# Designing a binder for a target helix with oily and acidic faces: a DUF29 protein from Planktothrix

Some protein surfaces ask a binder to do two things at once. Here a helical stretch of the target offers an oily strip, Leu83, Ile87, Leu91 and Leu95, edged by acids: Glu88, Glu94, Glu98 and Asp99. Arg80 and Lys92 add positive charge of their own. A binder has to cover the oil without stranding the charges beside it.

The target is a DUF29 domain-containing protein from the cyanobacterium Planktothrix.

Target sequence: MEKLSQYQSLYEKDYYLWLQKTSEILDTRQLNQLDIDNLKAEIKNLKFNVKENLKTRLKTLIGNLLKLKYWTSEKEYNARGWLNNVIEQRLKIELSLEDSPSLRTLLDEIFLDCYDQARTDTLKTHQLPRDLFPLKTPFSLEDILNSDYLP

The binder is a 73-residue minibinder. Its first helix, rich in arginine, runs along the strip, while its third helix and C-terminal tail cover the rest of the site.

Starting binder sequence: MRRRRRRRKARLEALVFLYRIRYSNYSNEEIREYLESFKEYFLSSFDDDGFDDDDAAFIFRIFRRFLKLLKYQ

Modelled complex:
């Protein structure tokens, strides 16, 4: 009881040591000694980080496509930077999909929320009129992910 | 497997090139020169491995992204 409690507390007090002890338990297959609760939390955190990274990339991509399509007064001065970022985000999403094909389903699930958030965040960041970007997405997810598509 | 690694490498090199354009403020001529070097490097790397039309299309799609940057200064 006391030793198991000390091991489990390491997750917050000395994360590297918690990893070492957890790895040793797994190497010896002493599954009854595993810190199941913190291992579940760790896996949940890893999944959350993967999803948040993908969301951020999709939102950034959408925001730059919106600027390219609708912020025509600024396009003369900044379109190259916006396009540079579109290319960057598409390459990063493509790398993620090659590593984890199941993330394609996640992109479908989060798309409309990501559009709403990208629209709102981009308008706020640049202090743009609320009606500059449409409330309903002008893009299909297929076009957003298509490297040949530019608005 | 070997095709997957080469295509992954091409995407990573494209990201490095994007960072160079951004931070060094490359001119259109500098971008064109790099694209020719990139093209020659990758085409020469495939001579003995069964480079096919799908590989050519993949590399061309990478190039097309960068060609669009030349529209802007």
């Amino acid at each position: 009881m006391e030793k198991l409690s000390q091991y489990q507390s390491l997750y917050e007090k000395d994360y590297y040591l918690w990893l070492q002890k957890t790895s040793e338990i797994l190497d010896t297959r002493q599954l009854n000694q595993l810190d199941i609760d913190n291992l579940k939390a760790e896996i949940k955190n890893l999944k959350f980080n993967v999803k948040e990274n993908l969301k951020t990339r999709l939102k950034t991509l959408i925001g730059n496509l919106l600027k390219l399509k609708y912020w025509t007064s600024e396009k003369e001065y900044n379109a190259r930077g916006w396009l540079n970022n579109v290319i960057e985000q598409r390459l990063k999403i493509e790398l993620s999909l090659e590593d984890s094909p199941s993330l394609r389903t996640l992109l479908d699930e989060i798309f409309l929320d990501c559009y709403d958030q990208a629209r709102t965040d981009t308008l706020k960041t640049h202090q743009l009129p609320r009606d500059l970007f449409p409330l309903k997405t002008p893009f299909s997810l297929e076009d957003i992910l298509n490297s040949d598509y530019l608005p | 497997m070997r095709r997957r690694r080469r295509r992954r490498k091409a995407r990573l090199e494209a990201l490095v090139f994007l960072y160079r354009i951004r931070y060094s403020n490359y001119s259109n001529e500098e971008i064109r020169e790099y694209l020719e070097s990139f093209k020659e490097y990758f085409l020469s790397s495939f001579d003995d491995d069964g480079f096919d039309d799908d590989d050519a299309a993949f590399i061309f799609r990478i190039f097309r992204r960068f060609l669009k940057l030349l529209k802007y200064q």

Everything below, structures and effects alike, comes from a structure prediction model rather than an experiment, and real binding may differ. Each mutant is compared with the parent, meaning the best design so far.

## Beside Arg80

The first mutation was p.Ile31Leu, in the binder's second helix, and the mutant was more likely to bind, by the model. Residue 31 only grazed target Arg80 before and after, so its own contacts don't explain the gain. Nearby, though, binder Asn28 and the backbone of Leu69 gained modelled hydrogen bonds to Arg80, and Phe66 settled against Ile87. Arg4 lost its packing on Glu98. This mutant became the parent.

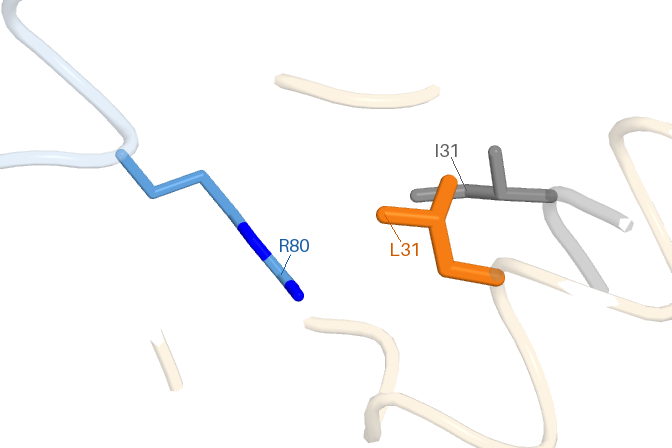
Close-up of p.Ile31Leu near target Arg80, with the old side chain in gray, the new one in orange and the target in blue. Only one of the repeated predictions is pictured each time, with dashes for its possible hydrogen bonds; a bond that most other predictions lack is treated as absent in the text.

## The acidic end, Glu98 and Asp99

p.Arg8Ala was paired with p.Gln73Glu, and the predicted effect was strongly negative. In the parent, Arg8 on helix 1 lay against target Leu95 and formed a salt bridge with Asp99, while Gln73, in the tail, hydrogen-bonded to Arg80. The model could not place the double mutant with confidence, so no new contacts can be read. Alanine is small and uncharged, which probably cost the Asp99 salt bridge, but the pair leaves the blame unassigned. The parent stayed.

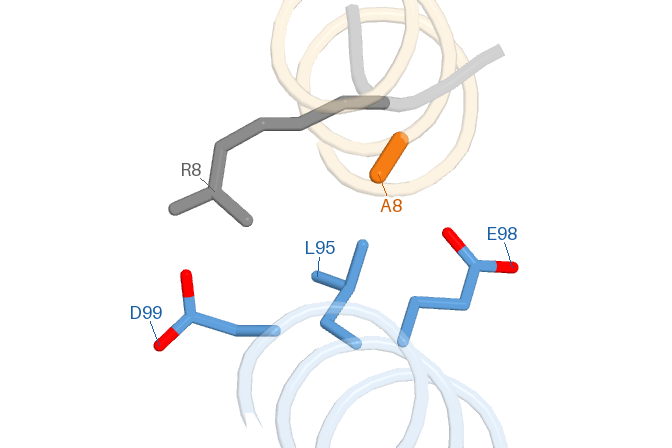
Close-up of p.Arg8Ala with target Leu95, Glu98 and Asp99.

p.Arg4Lys, one helical turn earlier, was predicted to impair binding. The parent's Arg4 formed a salt bridge with target Asp99; Lys4 rested against Glu98 instead, with no salt bridge. The backbone hydrogen bond from binder Leu18 to Asn84 also vanished. Lysine keeps the positive charge, so the loss may lie in how that charge was used. The parent was kept.

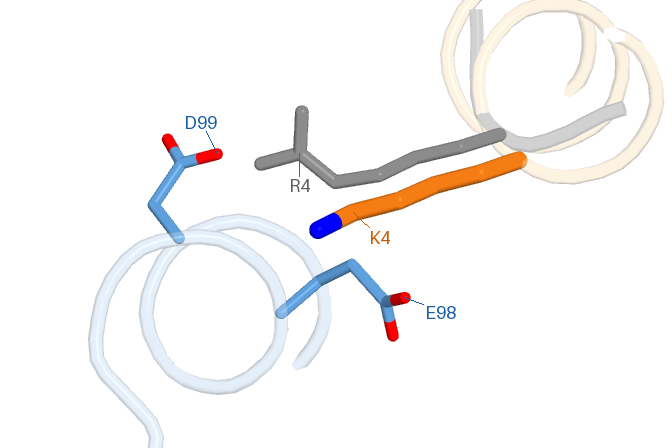
Close-up of p.Arg4Lys with target Glu98 and Asp99.

## The middle of helix 1, from Asn84 to Lys92

Next came p.Arg22Gln with p.Gln73Trp, a double mutant far less likely to bind, by the model. Arg22 had hydrogen-bonded to target Asn84 and formed a salt bridge with Glu88; Gln73 had its hydrogen bond to Arg80. No reliable placement came back for the mutant. Glutamine is polar but uncharged, so it cannot replace the salt bridge, a likely part of the problem. Tryptophan at 73 may have contributed too. The parent was unchanged.

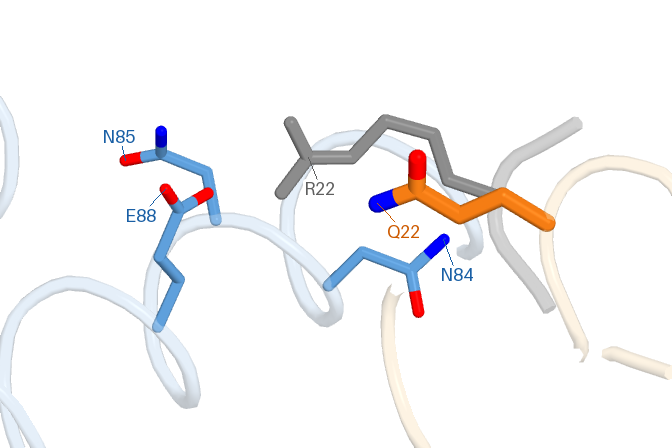
Close-up of p.Arg22Gln with target Asn84, Asn85 and Glu88.

p.Leu15Gln was combined with p.Gln73Leu, and predicted affinity was much lower. Leu15 sat mid-helix against target Glu88, Leu91 and Lys92, and Gln73 again held Arg80. The modelled complex lost its definition. A polar side chain is probably a poor match for Leu91, though the change at 73 came along with it. The parent stood.

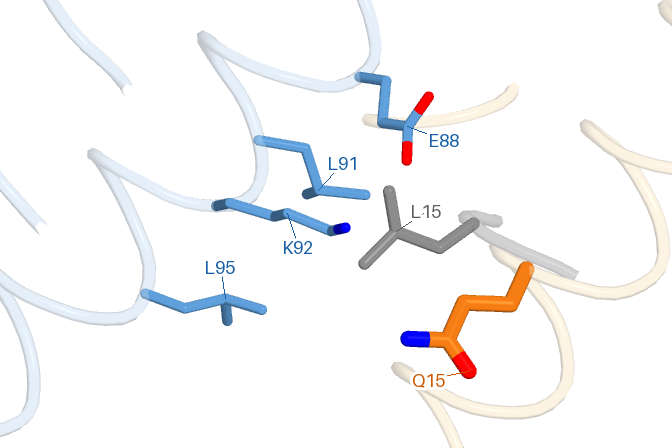
Close-up of p.Leu15Gln with target Glu88, Leu91, Lys92 and Leu95.

The same position was tried again as p.Leu15Ile, together with p.Leu35Ile on helix 2. This double mutant was predicted to improve binding. Ile15 kept its packing on Leu91 and Lys92 but let go of Glu88, while residue 35 had no steady target contact in either version. Elsewhere, Leu31 now packed on Arg80, and Lys68 hydrogen-bonded to the backbone of Ser147. Isoleucine is as oily as leucine, which may be why the site accepted it; which mutation brought the gain is unknown. This became the new parent.

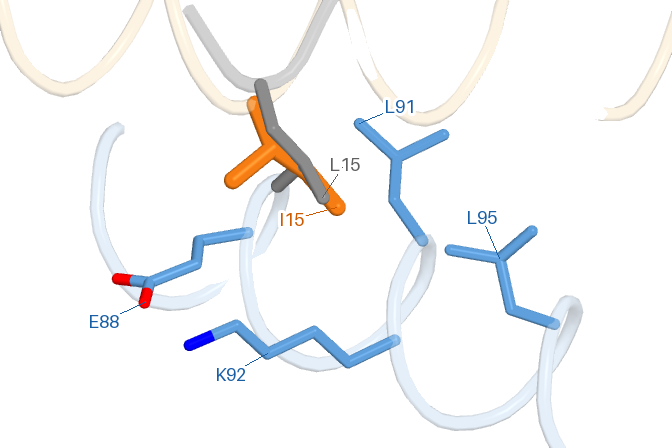
Close-up of p.Leu15Ile with target Glu88, Leu91, Lys92 and Leu95.

## Arg11 and the Glu94 edge

p.Arg11Thr and p.Asn28His were made together, and the mutant was far less likely to bind, by the model. This time the pose could be read. Arg11 had packed on target Leu91, Glu94 and Leu95, with a salt bridge to Glu94; Thr11 touched only the two leucines. His28 lost Asn28's hydrogen bond to Arg80, and the backbone bond from Leu69 to Arg80 went as well. Threonine is short and uncharged, so the loss at Glu94 is a plausible cause, but not the only one. The parent remained.

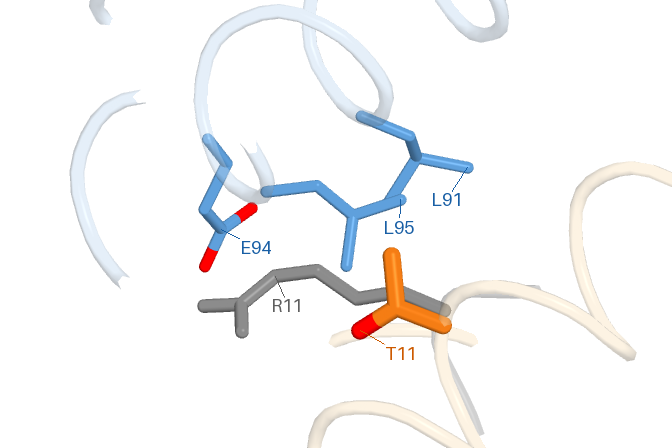
Close-up of p.Arg11Thr with target Leu91, Glu94 and Leu95.

## The polar cluster at Glu88

p.Tyr19Met and p.Arg22Tyr changed two neighbors on helix 1, and the predicted effect was strongly negative. Tyr19 had hydrogen-bonded to target Glu88 and Lys92, and Arg22 had bridged Glu88 and bonded to Asn84. The mutant had no dependable pose. Between them, the replacements removed the positive charge facing Glu88, which probably hurt, though the two effects can't be separated. The parent was retained.

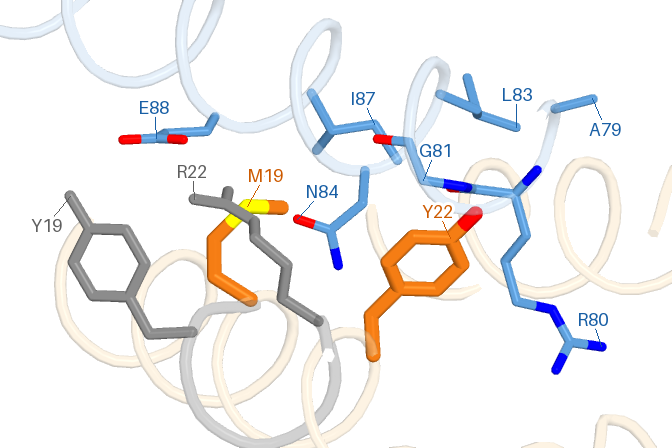
p.Tyr19Met and p.Arg22Tyr laid onto the parent's pose, with target Ala79, Arg80, Gly81, Leu83, Asn84, Ile87 and Glu88.

p.Arg22Leu was joined by p.Tyr26Glu, in the loop after helix 1, and predicted affinity fell sharply. Again the Asn84 and Glu88 contacts of Arg22 were at stake, along with a hydrogen bond from the backbone of residue 26 to Arg80. The model gave no trustworthy arrangement. Leucine cannot pair with Glu88's charge, a likely cost; the share due to residue 26 is unclear. The parent carried on.

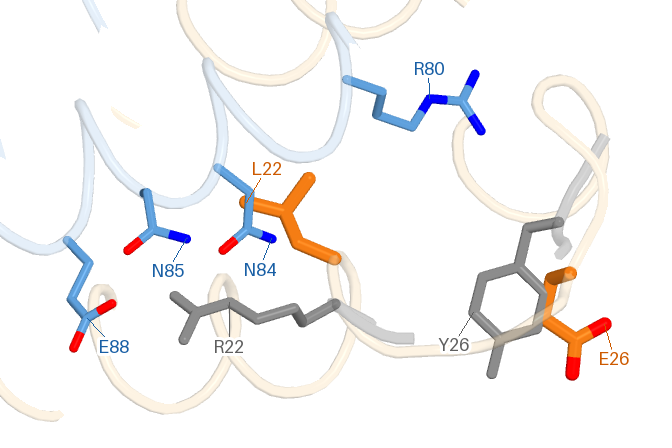
p.Arg22Leu and p.Tyr26Glu laid onto the parent's pose, with target Arg80, Asn84, Asn85 and Glu88.

## Helix 3 and the C-terminal tail

p.Arg65Tyr, on helix 3, was made alone and was less likely to bind, by the model. Arg65 had packed on target Ile87 and Ser147 and formed a salt bridge with Glu94. Tyr65 kept both packing contacts and added Arg90, while binder Arg61 picked up a salt bridge with Glu94. That apparently did not make up for the change. Tyrosine carries no positive charge, so residue 65 could no longer pair with Glu94 itself, which may be the reason. The parent held.

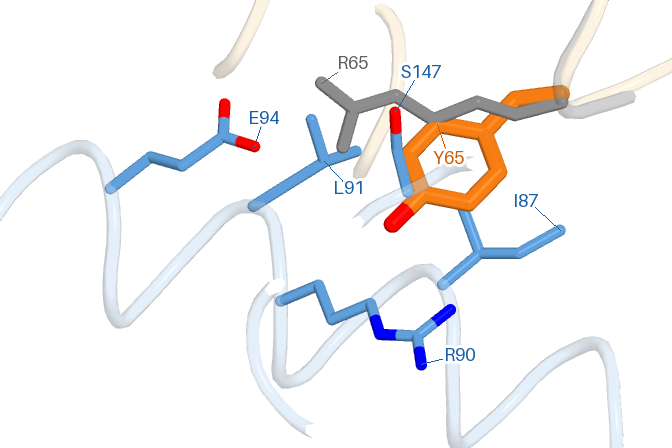
Close-up of p.Arg65Tyr with target Ile87, Arg90, Leu91, Glu94 and Ser147.

p.Arg11His came with p.Tyr72Asn, and the pair was predicted to impair binding severely. Arg11 had its salt bridge to target Glu94. Tyr72, in the tail, packed on Lys75, Ala79, Arg80 and Leu83, and its backbone hydrogen-bonded to Arg80. The mutant's pose was too uncertain to interpret. Asparagine is much smaller than tyrosine and has no ring, so it would probably cover less of that patch, but His11 may share the blame. The parent stayed in place.

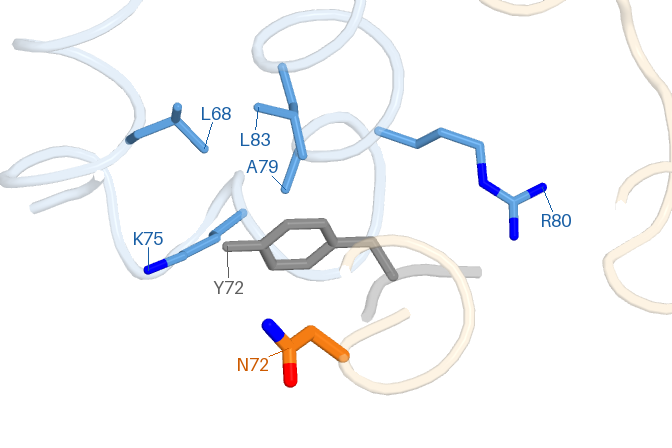
p.Tyr72Asn laid onto the parent's pose, with target Leu68, Lys75, Ala79, Arg80 and Leu83.

p.Tyr19Phe and p.Leu69Met formed the next double mutant, which was far less likely to bind, by the model. Tyr19 had its hydrogen bonds to target Glu88 and Lys92; Leu69, on helix 3, packed on Arg80, Leu83, Asn84 and Ile87. No settled interface emerged. Phenylalanine lacks tyrosine's hydroxyl and so cannot make those side-chain hydrogen bonds, one possible cause. The part played by Met69 can't be told from this pair. The parent was kept.

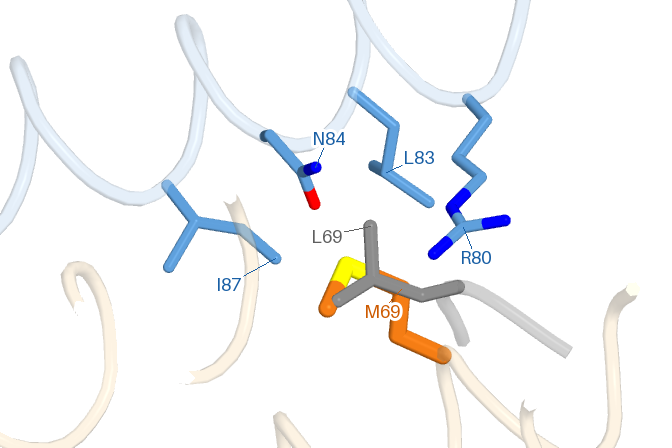
Close-up of p.Leu69Met with target Arg80, Leu83, Asn84 and Ile87.

## Asp99, Asp148 and the oily pocket at Leu83

p.Arg8Lys was tested with p.Arg64Ser, and the predicted effect was strongly negative. Arg8 had its salt bridge to target Asp99 and its packing on Leu95, while Arg64, on helix 3, paired with Asp148 in a target loop. The model was unsure where the mutant would sit. Serine is uncharged and can't keep the Asp148 salt bridge, which may matter; whether Lys8 did harm is open. The parent was unaltered.

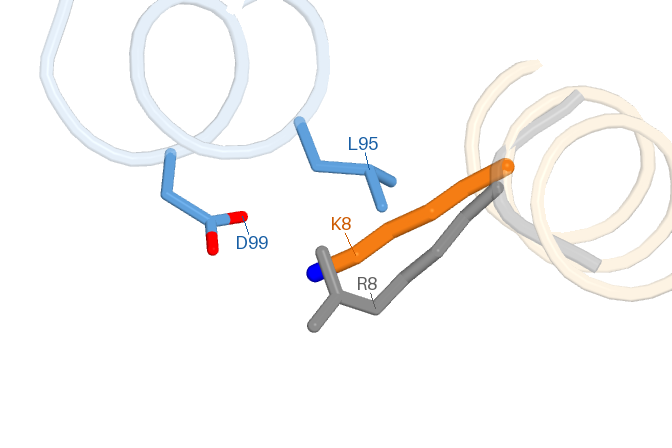
p.Arg8Lys laid onto the parent's pose, with target Leu95 and Asp99.

p.Leu69Val was a single mutation, and it made binding far less likely, by the model. Leu69 had touched target Arg80, Leu83, Asn84 and Ile87, and its backbone had hydrogen-bonded to Arg80. With valine, the confident pose was gone. Valine is just as oily but smaller, so the pocket was perhaps left underfilled. The parent remained in use.

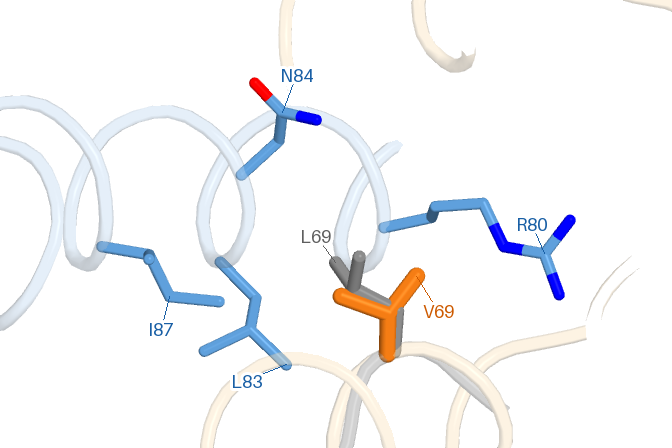
Close-up of p.Leu69Val with target Arg80, Leu83, Asn84 and Ile87.

## Back to Glu88 and the core of helix 1

p.Tyr19Gln was paired with p.Phe66Ile, on helix 3, and the double mutant was more likely to bind, by the model. Gln19 kept the packing and hydrogen bond to target Glu88 but lost the bond to Lys92. Residue 66 brushed Ile87 either way. Ile15 regained contact with Glu88, Arg65 shifted its packing from Ile87 to Leu91, and Lys68 lost its hydrogen bonds to the backbone of Ser147 and Asp148. With contacts both won and lost, the gain isn't clearly explained, nor can it be assigned to either mutation. This mutant became the parent.

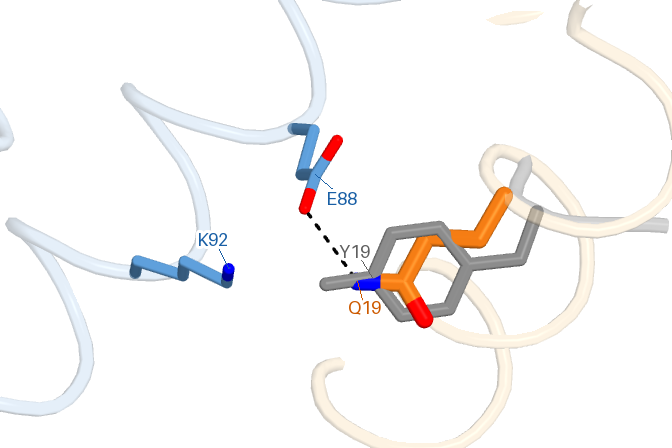
Close-up of p.Tyr19Gln with target Glu88 and Lys92.

p.Ile21Val, a single mutation on helix 1, lowered predicted affinity sharply. Ile21 had only skimmed target Asn84, yet the mutant had no convincing pose. So slight a contact doesn't explain so large an effect. The smaller side chain may have disturbed packing within the binder, but that is a guess. The parent stood.

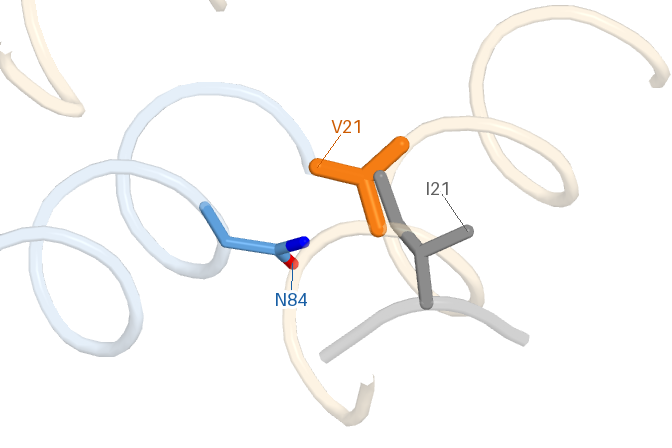
p.Ile21Val laid onto the parent's pose, with target Asn84.

## The charged row and its oily neighbors

p.Arg4Lys returned, now with p.Arg11Lys, and predicted affinity was about the same. Lys4 lost the salt bridge to target Asp99 and hardly met Glu98. Lys11 kept its salt bridges to Glu94 and Glu98 and its packing on Leu91 and Leu95. Binder Lys68 lost its salt bridge with Asp148. The charge retained at residue 11 probably helped hold things level. With no gain, the parent was not replaced.

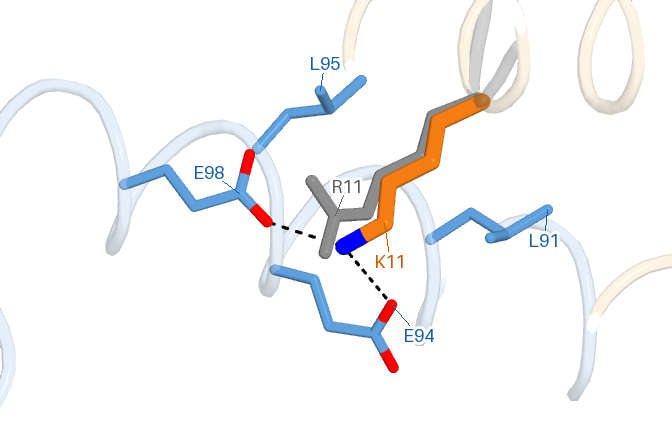
Close-up of p.Arg11Lys with target Leu91, Glu94, Leu95 and Glu98.

p.Arg8Tyr and p.Ile15Val were combined, and the mutant was far less likely to bind, by the model. Arg8 had its usual contacts with target Leu95 and Asp99, and Ile15 packed on Glu88, Leu91 and Lys92. The predicted complex became indistinct. Tyrosine has no positive charge to offer Asp99, a likely loss, while the smaller valine may also have counted. The parent was retained.

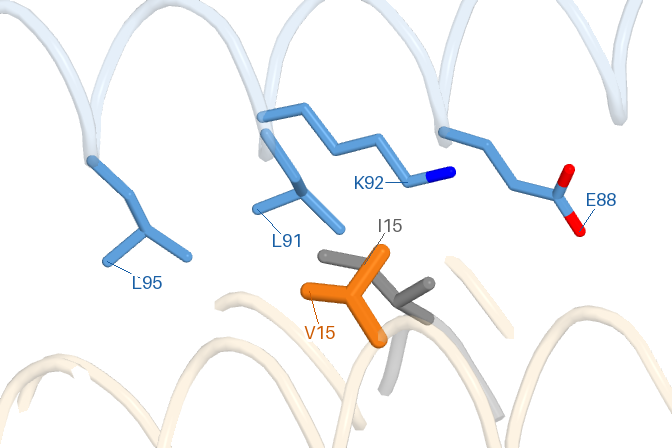
Close-up of p.Ile15Val with target Glu88, Leu91, Lys92 and Leu95.

p.Leu18Met was made with p.Ile66Pro, and the predicted effect was strongly negative. Leu18 had packed on target Asn84, Ile87 and Glu88, and Ile66 had barely met Ile87. No firm pose survived. Proline tends to break helices, and residue 66 lies within helix 3, so it is a strong suspect, though Met18 is not cleared. The parent kept its place.

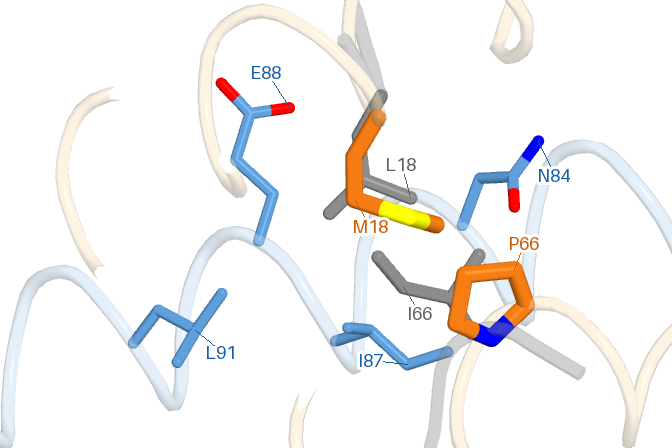
Close-up of p.Leu18Met and p.Ile66Pro with target Asn84, Ile87, Glu88 and Leu91.

The best design overall is therefore the p.Tyr19Gln and p.Phe66Ile mutant, which also carries p.Ile31Leu, p.Leu15Ile and p.Leu35Ile. It is predicted to be far more likely to bind than the starting design.

Final binder sequence: MRRRRRRRKARLEAIVFLQRIRYSNYSNEELREYIESFKEYFLSSFDDDGFDDDDAAFIFRIFRRILKLLKYQ

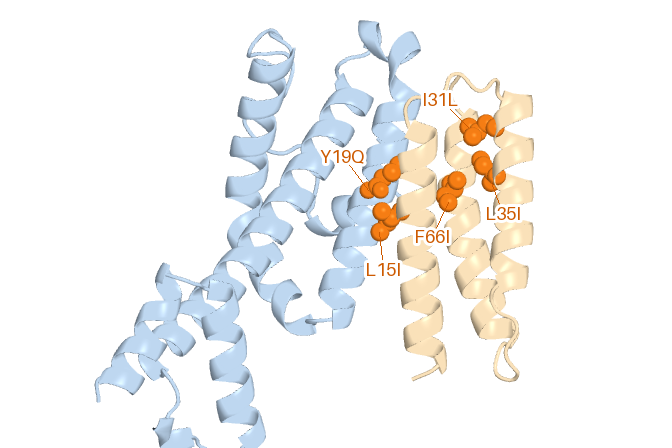
The whole final complex, with the target in pale blue, the binder in pale orange and the side chains that differ from the start as orange spheres.

## What this target wants from a binder

The predictions favor a first helix that is oily along its center and positive along its edges. Residues 15 and 18 face the strip around target Ile87 and Leu91. Leucine and isoleucine both served at 15, while glutamine and valine appeared only in failing pairs.

Around the oil, the model favors arginine at 8 and 22, facing Asp99 and Glu88. Every replacement tried there fared far worse, though always with a second mutation. At 11, facing Glu94, lysine was tolerated, whereas threonine and histidine sat in poor pairs. Arg4 looks more forgiving: lysine was worse alone but neutral beside Lys11. Residue 19 seems to suit a polar side chain that can reach Glu88, with glutamine doing well in its pair.

On helix 3, Leu69 is the clearest demand, since valine alone was enough to undo the predicted complex. Arg65 is preferred over tyrosine opposite Glu94. In the tail, an aromatic residue at 72 covers the patch from Lys75 to Leu83, although its importance was tested only alongside a change at 11.

The things to avoid, as far as these predictions go, are giving up positive charge opposite the acids, shrinking the oily side chains that fill the strip, and putting proline inside a helix. Ile21 adds a caution: a residue that hardly touches the target can still matter a great deal to the predicted complex.